A proline, flanked in the sequence by a tyrosine and a glutamine, is the landmark of this site on the target, the HTH-type transcriptional regulator SarZ from Bacteroidota. A 67-residue minibinder lays its first helix across that proline, a nearby loop and the end of the target chain, while its second helix meets a neighbouring target helix. None of these binders has been made or assayed, so all structures and binding effects are predictions.

Target sequence: MKTEKDFSTLYLERQLCFPLYAASRLTTKIYEPFLKNLDLTYPQYLVLMVLWQNDAITVNEIGSRLFLESNTLTPLLKRLEQKGLLTRKRSAEDERKVVISLTTSGKALREQAVEIPTKIISHFSDESISAEEIIQFQKTLHSLIEILHQKSEKQ

Starting binder: QSLDQELVDAEWMKMFLEAMLSYYEEQGDPKYDELIEMLRSSIRFLRRLIRRLQREAEAEAEEEAAQ

Predicted structure:
């Protein structure tokens, strides 16, 4: 005898995963025209943002900021090095560590990128979402990321 | 979509599924057994995909450096 199953837990609107996934994909698309003018992919842009804030840090430190493993970052960093935007050097204190530093060109690229965050925020805070709501959402989102990261580390 | 983006998307998705798995395992409730097994299966798939994408990204970066 077949039983009637309740599939409401599978409804798209009841999922946390889909809204997070969709927001990530839509955000990447909003960035694309601006980043194409700079010859950057979105992950390359994220790495540069970390370095513009805190230059001369290790691959592991970049990975901690972006929630990415070193094996994922290494090919990305090699491509940024080939573009002349950063250098990769082993640490004199610990040869297991690779230090990432911006070149003059990598530092200068920040001036061309400075408008991007403002333009992205204007898409969110116009008629539908106030600046205060965006700030509160950012705080909630950072808390969620911290929770998810801690739980993912138990695996 | 670039190889960089595919790899990063897959790693972030794996991290999200690992967090979900930990949450449901901590509940200790047999009604989640099928969901837990689906999460484990999905995470195994993403690990294989990430490893493949990492190899492709490394090979691509080495070709560019050799030019």
């Amino acid at each position: 005898m077949k039983t009637e199953k309740d599939f409401s837990t599978l409804y798209l609107e009841r999922q946390l995963c889909f809204p997070l996934y969709a927001a990530s994909r839509l955000t990447t698309k909003i960035y694309e025209p601006f980043l194409k003018n700079l010859d950057l992919t979105y992950p390359q842009y994220l790495v540069l943002m970390v370095l513009w804030q805190n230059d001369a840090i290790t691959v592991n430190e970049i990975g901690s900021r972006l929630f990415l493993e070193s094996n994922t970052l290494t090919p990305l960093l090699k491509r940024l090095e080939q573009k002349g935007l950063l250098t990769r050097k082993r640490s004199a204190e610990d040869e297991r560590k690779v230090v990432i530093s911006l070149t003059t060109s990598g530092k200068a690229l920040r001036e061309q990128a400075v408008e991007i965050p403002t333009k992205i925020i204007s898409h969110f805070s116009d008629e539908s979402i106030s600046a205060e709501e965006i700030i509160q959402f950012q705080k909630t989102l950072h808390s969620l990321i911290e929770i998810l990261h801690q739980k993912s580390e138990k695996q | 979509q670039s190889l960089d983006q595919e790899l990063v998307d897959a790693e972030w998705m794996k991290m999200f599924l690992e967090a979900m798995l930990s949450y449901y395992e901590e509940q200790g409730d047999p009604k989640y057994d099928e969901l837990i097994e689906m999460l484990r299966s999905s995470i195994r798939f993403l690990r294989r995909l990430i490893r493949r994408l990492q190899r492709e990204a490394e090979a691509e970066a080495e070709e560019e450096a050799a030019q």

## Mutant 1: Phe16 and Glu25

Binder Phe16 to Arg and Glu25 to Met alter the first helix, where Phe16 rests against target Cys17 and Leu148 and Glu25 hydrogen-bonds to target Gln155. Predicted affinity falls below that of the starting design, which is kept. Both new side chains only graze the target, and binder Ser22 loses its hydrogen bond to Gln155. Lost nonpolar packing, lost hydrogen bonds or both could be responsible.

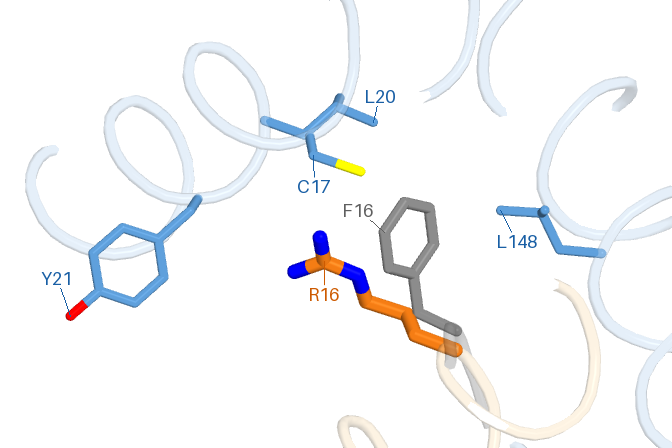
Phe16 to Arg, with the old side chain gray, the new one orange, and target Cys17, Leu20, Tyr21 and Leu148 blue. Throughout, dashed lines are the polar contacts of just the one model drawn; the description keeps to bonds found in a majority of the models.

## Mutant 2: Glu18

Glu18 to Asp shortens a first-helix side chain lying against target Ser152 and Gln155. With it installed, the binder is expected to be equivalent, and the mutation is not adopted. Asp keeps the charge and both contacts, suggesting that the extra length is dispensable.

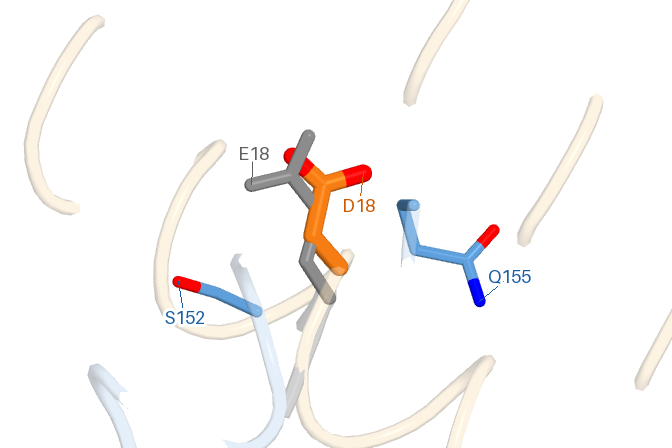
Glu18 to Asp beside target Ser152 and Gln155.

## Mutant 3: Gln5, Glu11, Trp12 and Met15

The first helix takes Gln5 to Trp, Glu11 to Asn, Trp12 to Ile and Met15 to Thr. Gln5 touches the target's landmark Pro43, and Met15 its Phe67. Glu11 hydrogen-bonds to target Thr72 and the Glu69 backbone, while Trp12 covers target Leu46, Phe67 and Leu68 and bonds to the Leu66 backbone.

Modelled binding is severely impaired. No reliable pose emerges, so new contacts are unknown. Disrupting the hold on the target loop is a plausible cause, but no single mutation can be blamed.

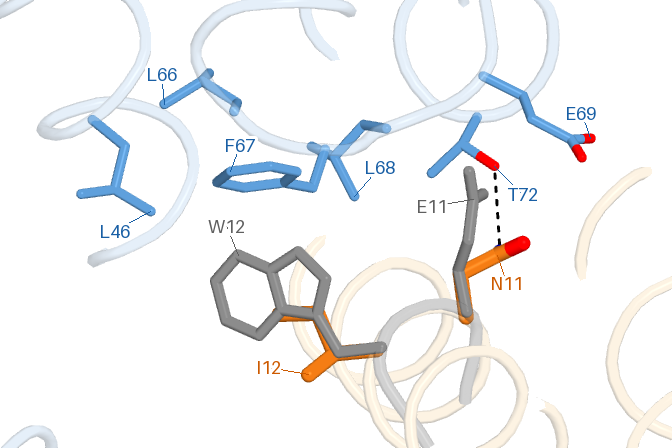
Glu11 to Asn and Trp12 to Ile near target Leu46, Leu66, Phe67, Leu68, Glu69 and Thr72.

## Mutant 4: Glu26

Glu26 to Asp shortens a first-helix acid that forms salt bridges with target Lys151 and Lys154. The computed stability of the complex is about unchanged, and Glu stays. Asp pairs only with Lys154, which binder Ser22 now also touches, apparently an adequate substitute.

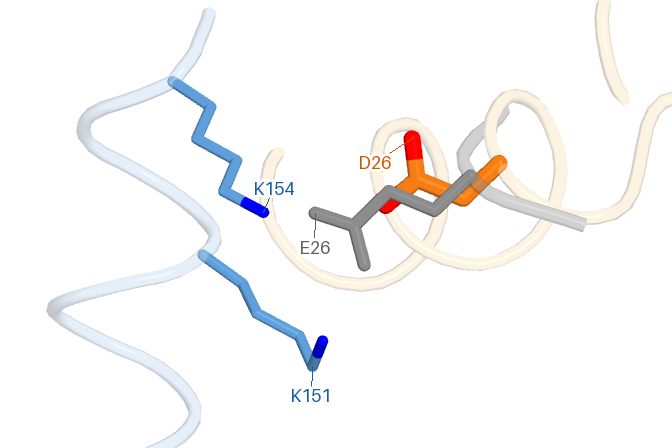
Glu26 to Asp with target Lys151 and Lys154.

## Mutant 5: Lys14 and Glu18

Lys14 to Glu changes a first-helix residue with no lasting target contact, and Glu18 to Phe changes the one against target Ser152 and Gln155. Predicted affinity is diminished. Phe keeps those contacts, but binder Met15 loses Ser152, and binder Leu21 and Ser22 lose Gln155. The bulky ring may unsettle its neighbours, though the charge reversal could also contribute.

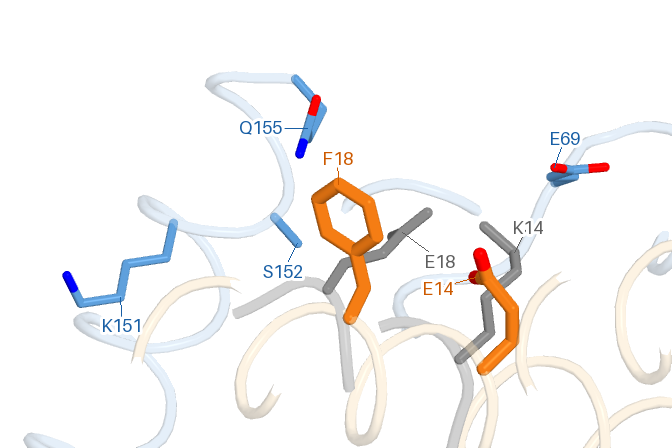
Glu18 to Phe and Lys14 to Glu with target Glu69, Lys151, Ser152 and Gln155.

## Mutant 6: Leu7

Leu7 to Ile reshapes a first-helix contact with target Thr72. This mutant is expected to bind about as well as the starting design, which stays. Ile still meets Thr72, probably because its size and nonpolar character are similar. Binder Asp4 loses polar links to target Gln44 and Arg79, while binder Gln54 gains one to target Glu69.

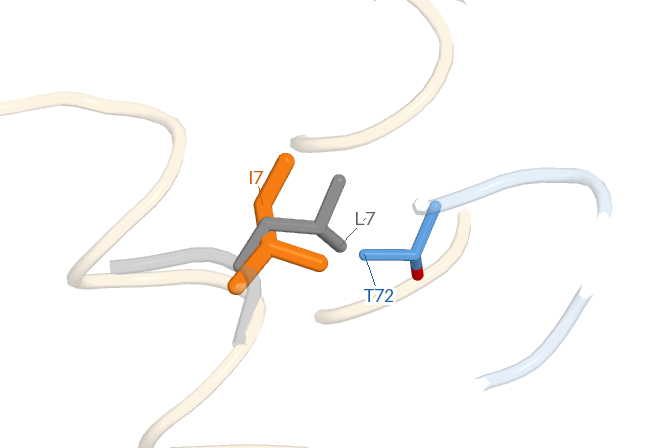
Leu7 to Ile beside target Thr72.

## Mutant 7: Phe16 and Ser22

Phe16 to Ile replaces the ring against target Cys17 and Leu148, and Ser22 to Asn replaces a first-helix residue hydrogen-bonded to target Gln155 and the Lys151 backbone. Binding is predicted to be impaired. Ile makes no lasting contact, Asn keeps only the backbone bond, and binder Glu26 loses its bridge to Lys151. Ile may lack the reach, and Asn may fit less neatly than Ser.

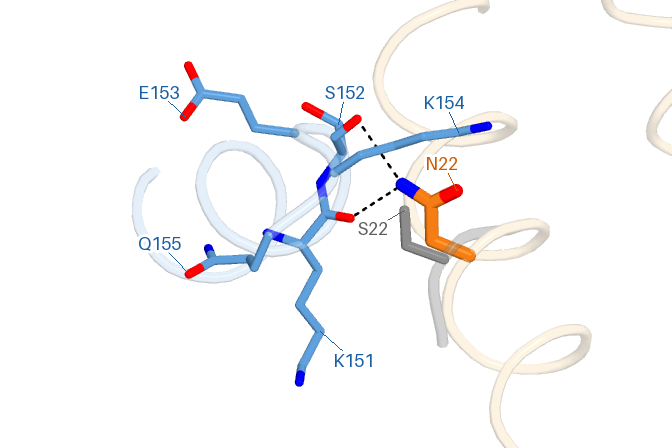
Ser22 to Asn alongside target Lys151 through Gln155.

## Mutant 8: Gln54 and Ala61

Gln54 to Arg and Ala61 to Val lie on the second helix. Gln54 touches target Asn71 and hydrogen-bonds to Thr72, while Ala61 sits against target Pro75 and Lys78. The pair is predicted to stabilize the complex, making this the best design so far.

Arg keeps the old contacts and adds a salt bridge to target Glu69. Val extends the packing to target Arg79, with a backbone hydrogen bond to target Gln82. Charge pairing and fuller packing are both plausible contributors.

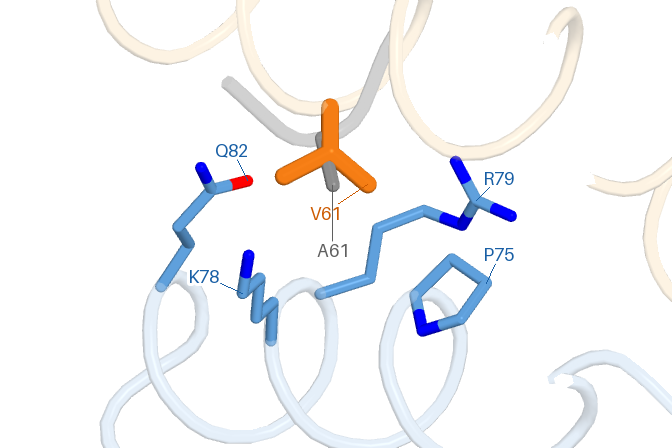
Ala61 to Val among target Pro75, Lys78, Arg79 and Gln82.

## Mutant 9: Glu58

Glu58 to Met replaces a second-helix acid that, in the best design so far, touches only target Pro75. Predicted affinity improves, and the mutation is carried forward. Met spreads over target Thr74, Pro75 and Lys78. A flexible nonpolar chain probably suits the proline ring and the hydrocarbon parts of its neighbours better than a carboxylate does.

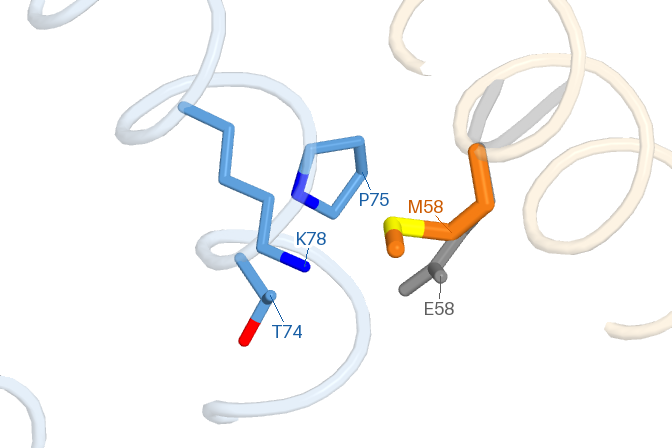
Glu58 to Met with target Thr74, Pro75 and Lys78.

## Mutant 10: Leu35

Leu35 to Ala trims a second-helix residue that only brushes target Leu10. With Ala installed, the binder is modelled as equivalent, and Leu stays. Ala has no lasting contact, binder Asp9 loses target Arg25, and binder Met13 loses target Tyr21. These contacts appear to matter little.

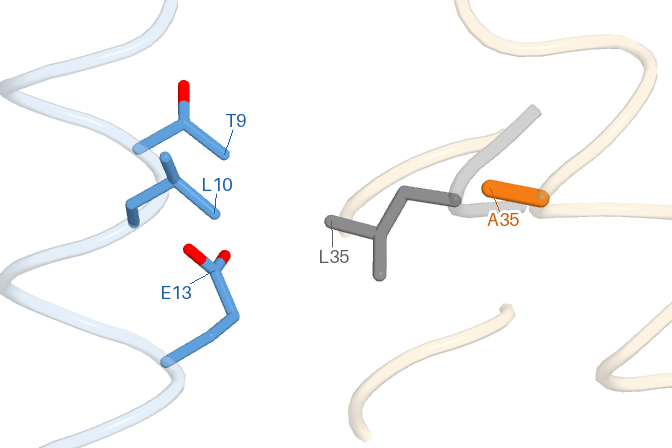
Leu35 to Ala with target Thr9, Leu10 and Glu13.

## Mutant 11: Val8

Val8 to Glu changes a first-helix residue seated against target Pro43 and Leu68. Computed binding is greatly impaired. Glu touches the same residues, so the likely cost is chemical: a carboxylate must shed water to sit between nonpolar side chains that cannot compensate it.

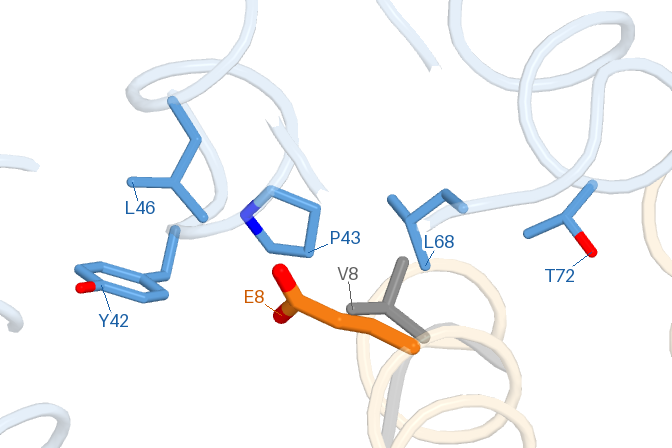
Val8 to Glu among target Tyr42, Pro43, Leu46, Leu68 and Thr72.

## Mutant 12: Asp9 and Leu21

Asp9 to Asn and Leu21 to Arg alter the first helix, where Asp9 pairs with target Arg25 and Leu21 leans on target Gln155. Together they destabilize the modelled complex. Asn only grazes Arg25, the new Arg finds no lasting partner, and binder Ser22 and Glu25 lose their hydrogen bonds to the target. Since mutant 10 tolerates losing the Arg25 bridge, disturbance around Gln155 seems the likelier cause.

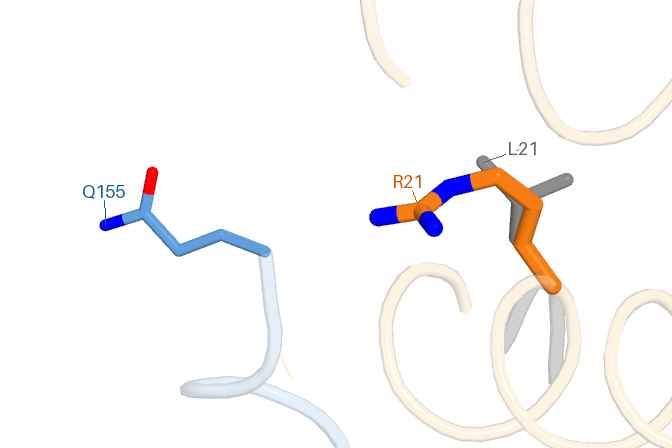
Leu21 to Arg with target Gln155.

## Mutant 13: Asp4, Tyr23, Glu37 and Glu64

Asp4 to Glu and Tyr23 to Ile on the first helix join Glu37 to Arg and Glu64 to Arg on the second. Asp4 hydrogen-bonds to target Thr41 and Gln44 and touches Pro43 and Leu76. Tyr23 meets target Lys151, Glu37 has no regular partner, and Glu64 pairs with target Arg79. Predicted affinity improves, and all four mutations are carried forward.

Glu4 adds packing against Gln44, Ile23 keeps Lys151, and Arg37 stays off the interface. Arg64 lies against Arg79 despite their like charges, and binder Asp9 and Glu60 lose their salt bridges. The longer Glu4 may help, but the contacts do not clearly explain the gain.

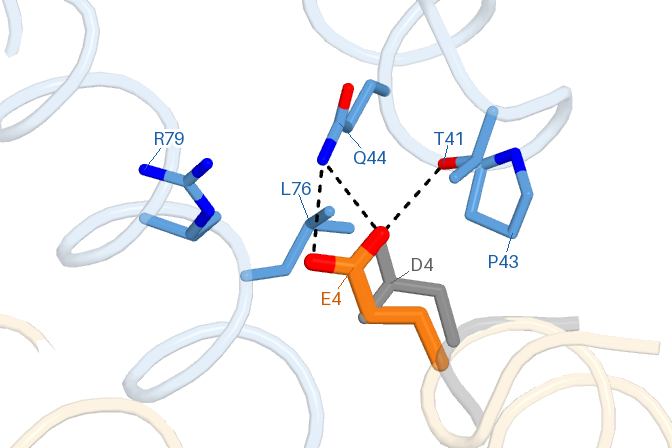
Asp4 to Glu with target Thr41, Pro43, Gln44, Leu76 and Arg79.

## Mutant 14: Val8, Ala19, Met58 and Arg64

This mutant combines Val8 to Ile, Ala19 to Asp, Met58 to Trp and Arg64 to Gln. First-helix Ala19 nestles against target Leu148, Lys151 and Ser152. The other three sit at target Pro43, Pro75 and Arg79, respectively. The result is expected to be a far inferior binder.

Ile and Trp keep their predecessors' contacts, and Gln hydrogen-bonds to Arg79. Asp scarcely reaches Leu148 and Ser152, and binder Phe16 and Glu18 lose contacts nearby. A charge in alanine's snug position is the leading suspect, though it is not tested alone.

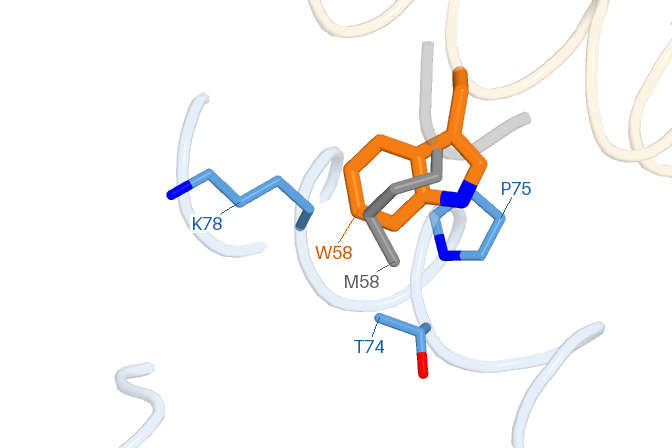
Met58 to Trp with target Thr74, Pro75 and Lys78.

## Mutant 15: Glu18, Met20, Val61 and Arg64

The mutations are Glu18 to Ile, Met20 to Tyr, Val61 to Asn and Arg64 to Glu. Glu18 meets target Ser152 and Gln155, first-helix Met20 brushes target Cys17, Val61 covers target Pro75 and Lys78, and Arg64 adjoins target Arg79. Predicted binding is severely impaired.

Ile retains its partners, Tyr reaches target Leu16 and Cys17, and Glu64 restores the salt bridge. Asn trades its Pro75 and Lys78 packing for a Pro75 backbone bond and contact with Arg79, while binder Ser22 loses its hydrogen bonds. These losses may outweigh the gains.

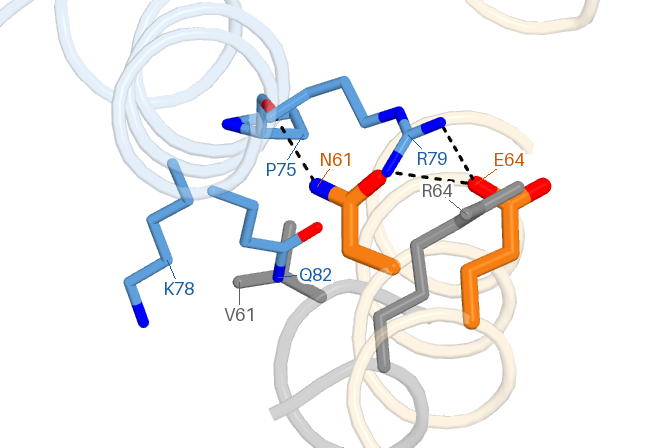
Val61 to Asn and Arg64 to Glu with target Pro75, Lys78, Arg79 and Gln82.

## Mutant 16: Leu7, Glu25, Arg54 and Glu62

Leu7 to Lys, Glu25 to Gln, Arg54 to Lys and Glu62 to Lys come together. Leu7 touches target Thr72, Glu25 bonds to target Gln155, Arg54 engages target Glu69, Asn71 and Thr72, and second-helix Glu62 has no lasting contact. The set is predicted to destabilize the complex greatly. The binder cannot be placed reliably, so the cause is uncertain, though two lysines near Thr72 might disrupt packing and repel each other.

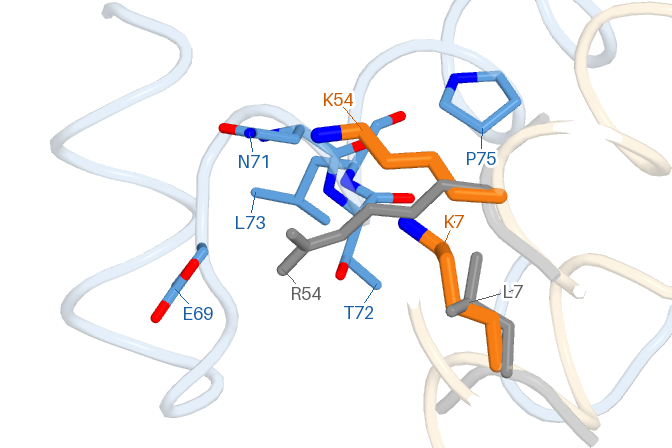
Arg54 to Lys and Leu7 to Lys, overlaid on the earlier design's pose, with target Glu69, Asn71, Thr72, Leu73 and Pro75.

## What the target favors

Mutant 13 is the best overall, with a confidently modelled interface and predicted binding far better than the starting design's. It carries Asp4 to Glu, Tyr23 to Ile, Glu37 to Arg, Gln54 to Arg, Glu58 to Met, Ala61 to Val and Glu64 to Arg.

Final binder: QSLEQELVDAEWMKMFLEAMLSIYEEQGDPKYDELIRMLRSSIRFLRRLIRRLRREAMAEVEERAAQ

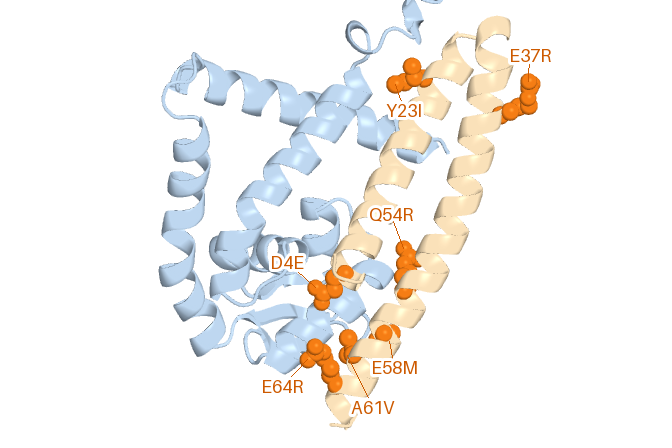
The final complex, with the target pale blue, the binder pale orange and the changed side chains as orange spheres.

On the binder's first helix, the predictions favor an acid at position 4 for target Thr41 and Gln44, nonpolar Val8 against target Pro43 and Leu68, and Glu11 and Trp12 along the target loop. Farther on, they favor aromatic Phe16, small Ala19 and hydrogen-bonding Ser22 against the target's Leu148 to Gln155 stretch. On the second helix, they favor Arg54 beside target Glu69, with nonpolar Met58 and Val61 around target Pro75. Of these preferences, only Val8 and Met58 rest on single mutations.

The predictions argue against an acid at binder position 8, and probably at 19. They also discourage disturbing binder Ser22, since every mutant seen to lose its bond to target Gln155 fares worse. An added salt bridge is no guarantee of better predicted binding, especially when packing and hydrogen bonds are lost alongside it.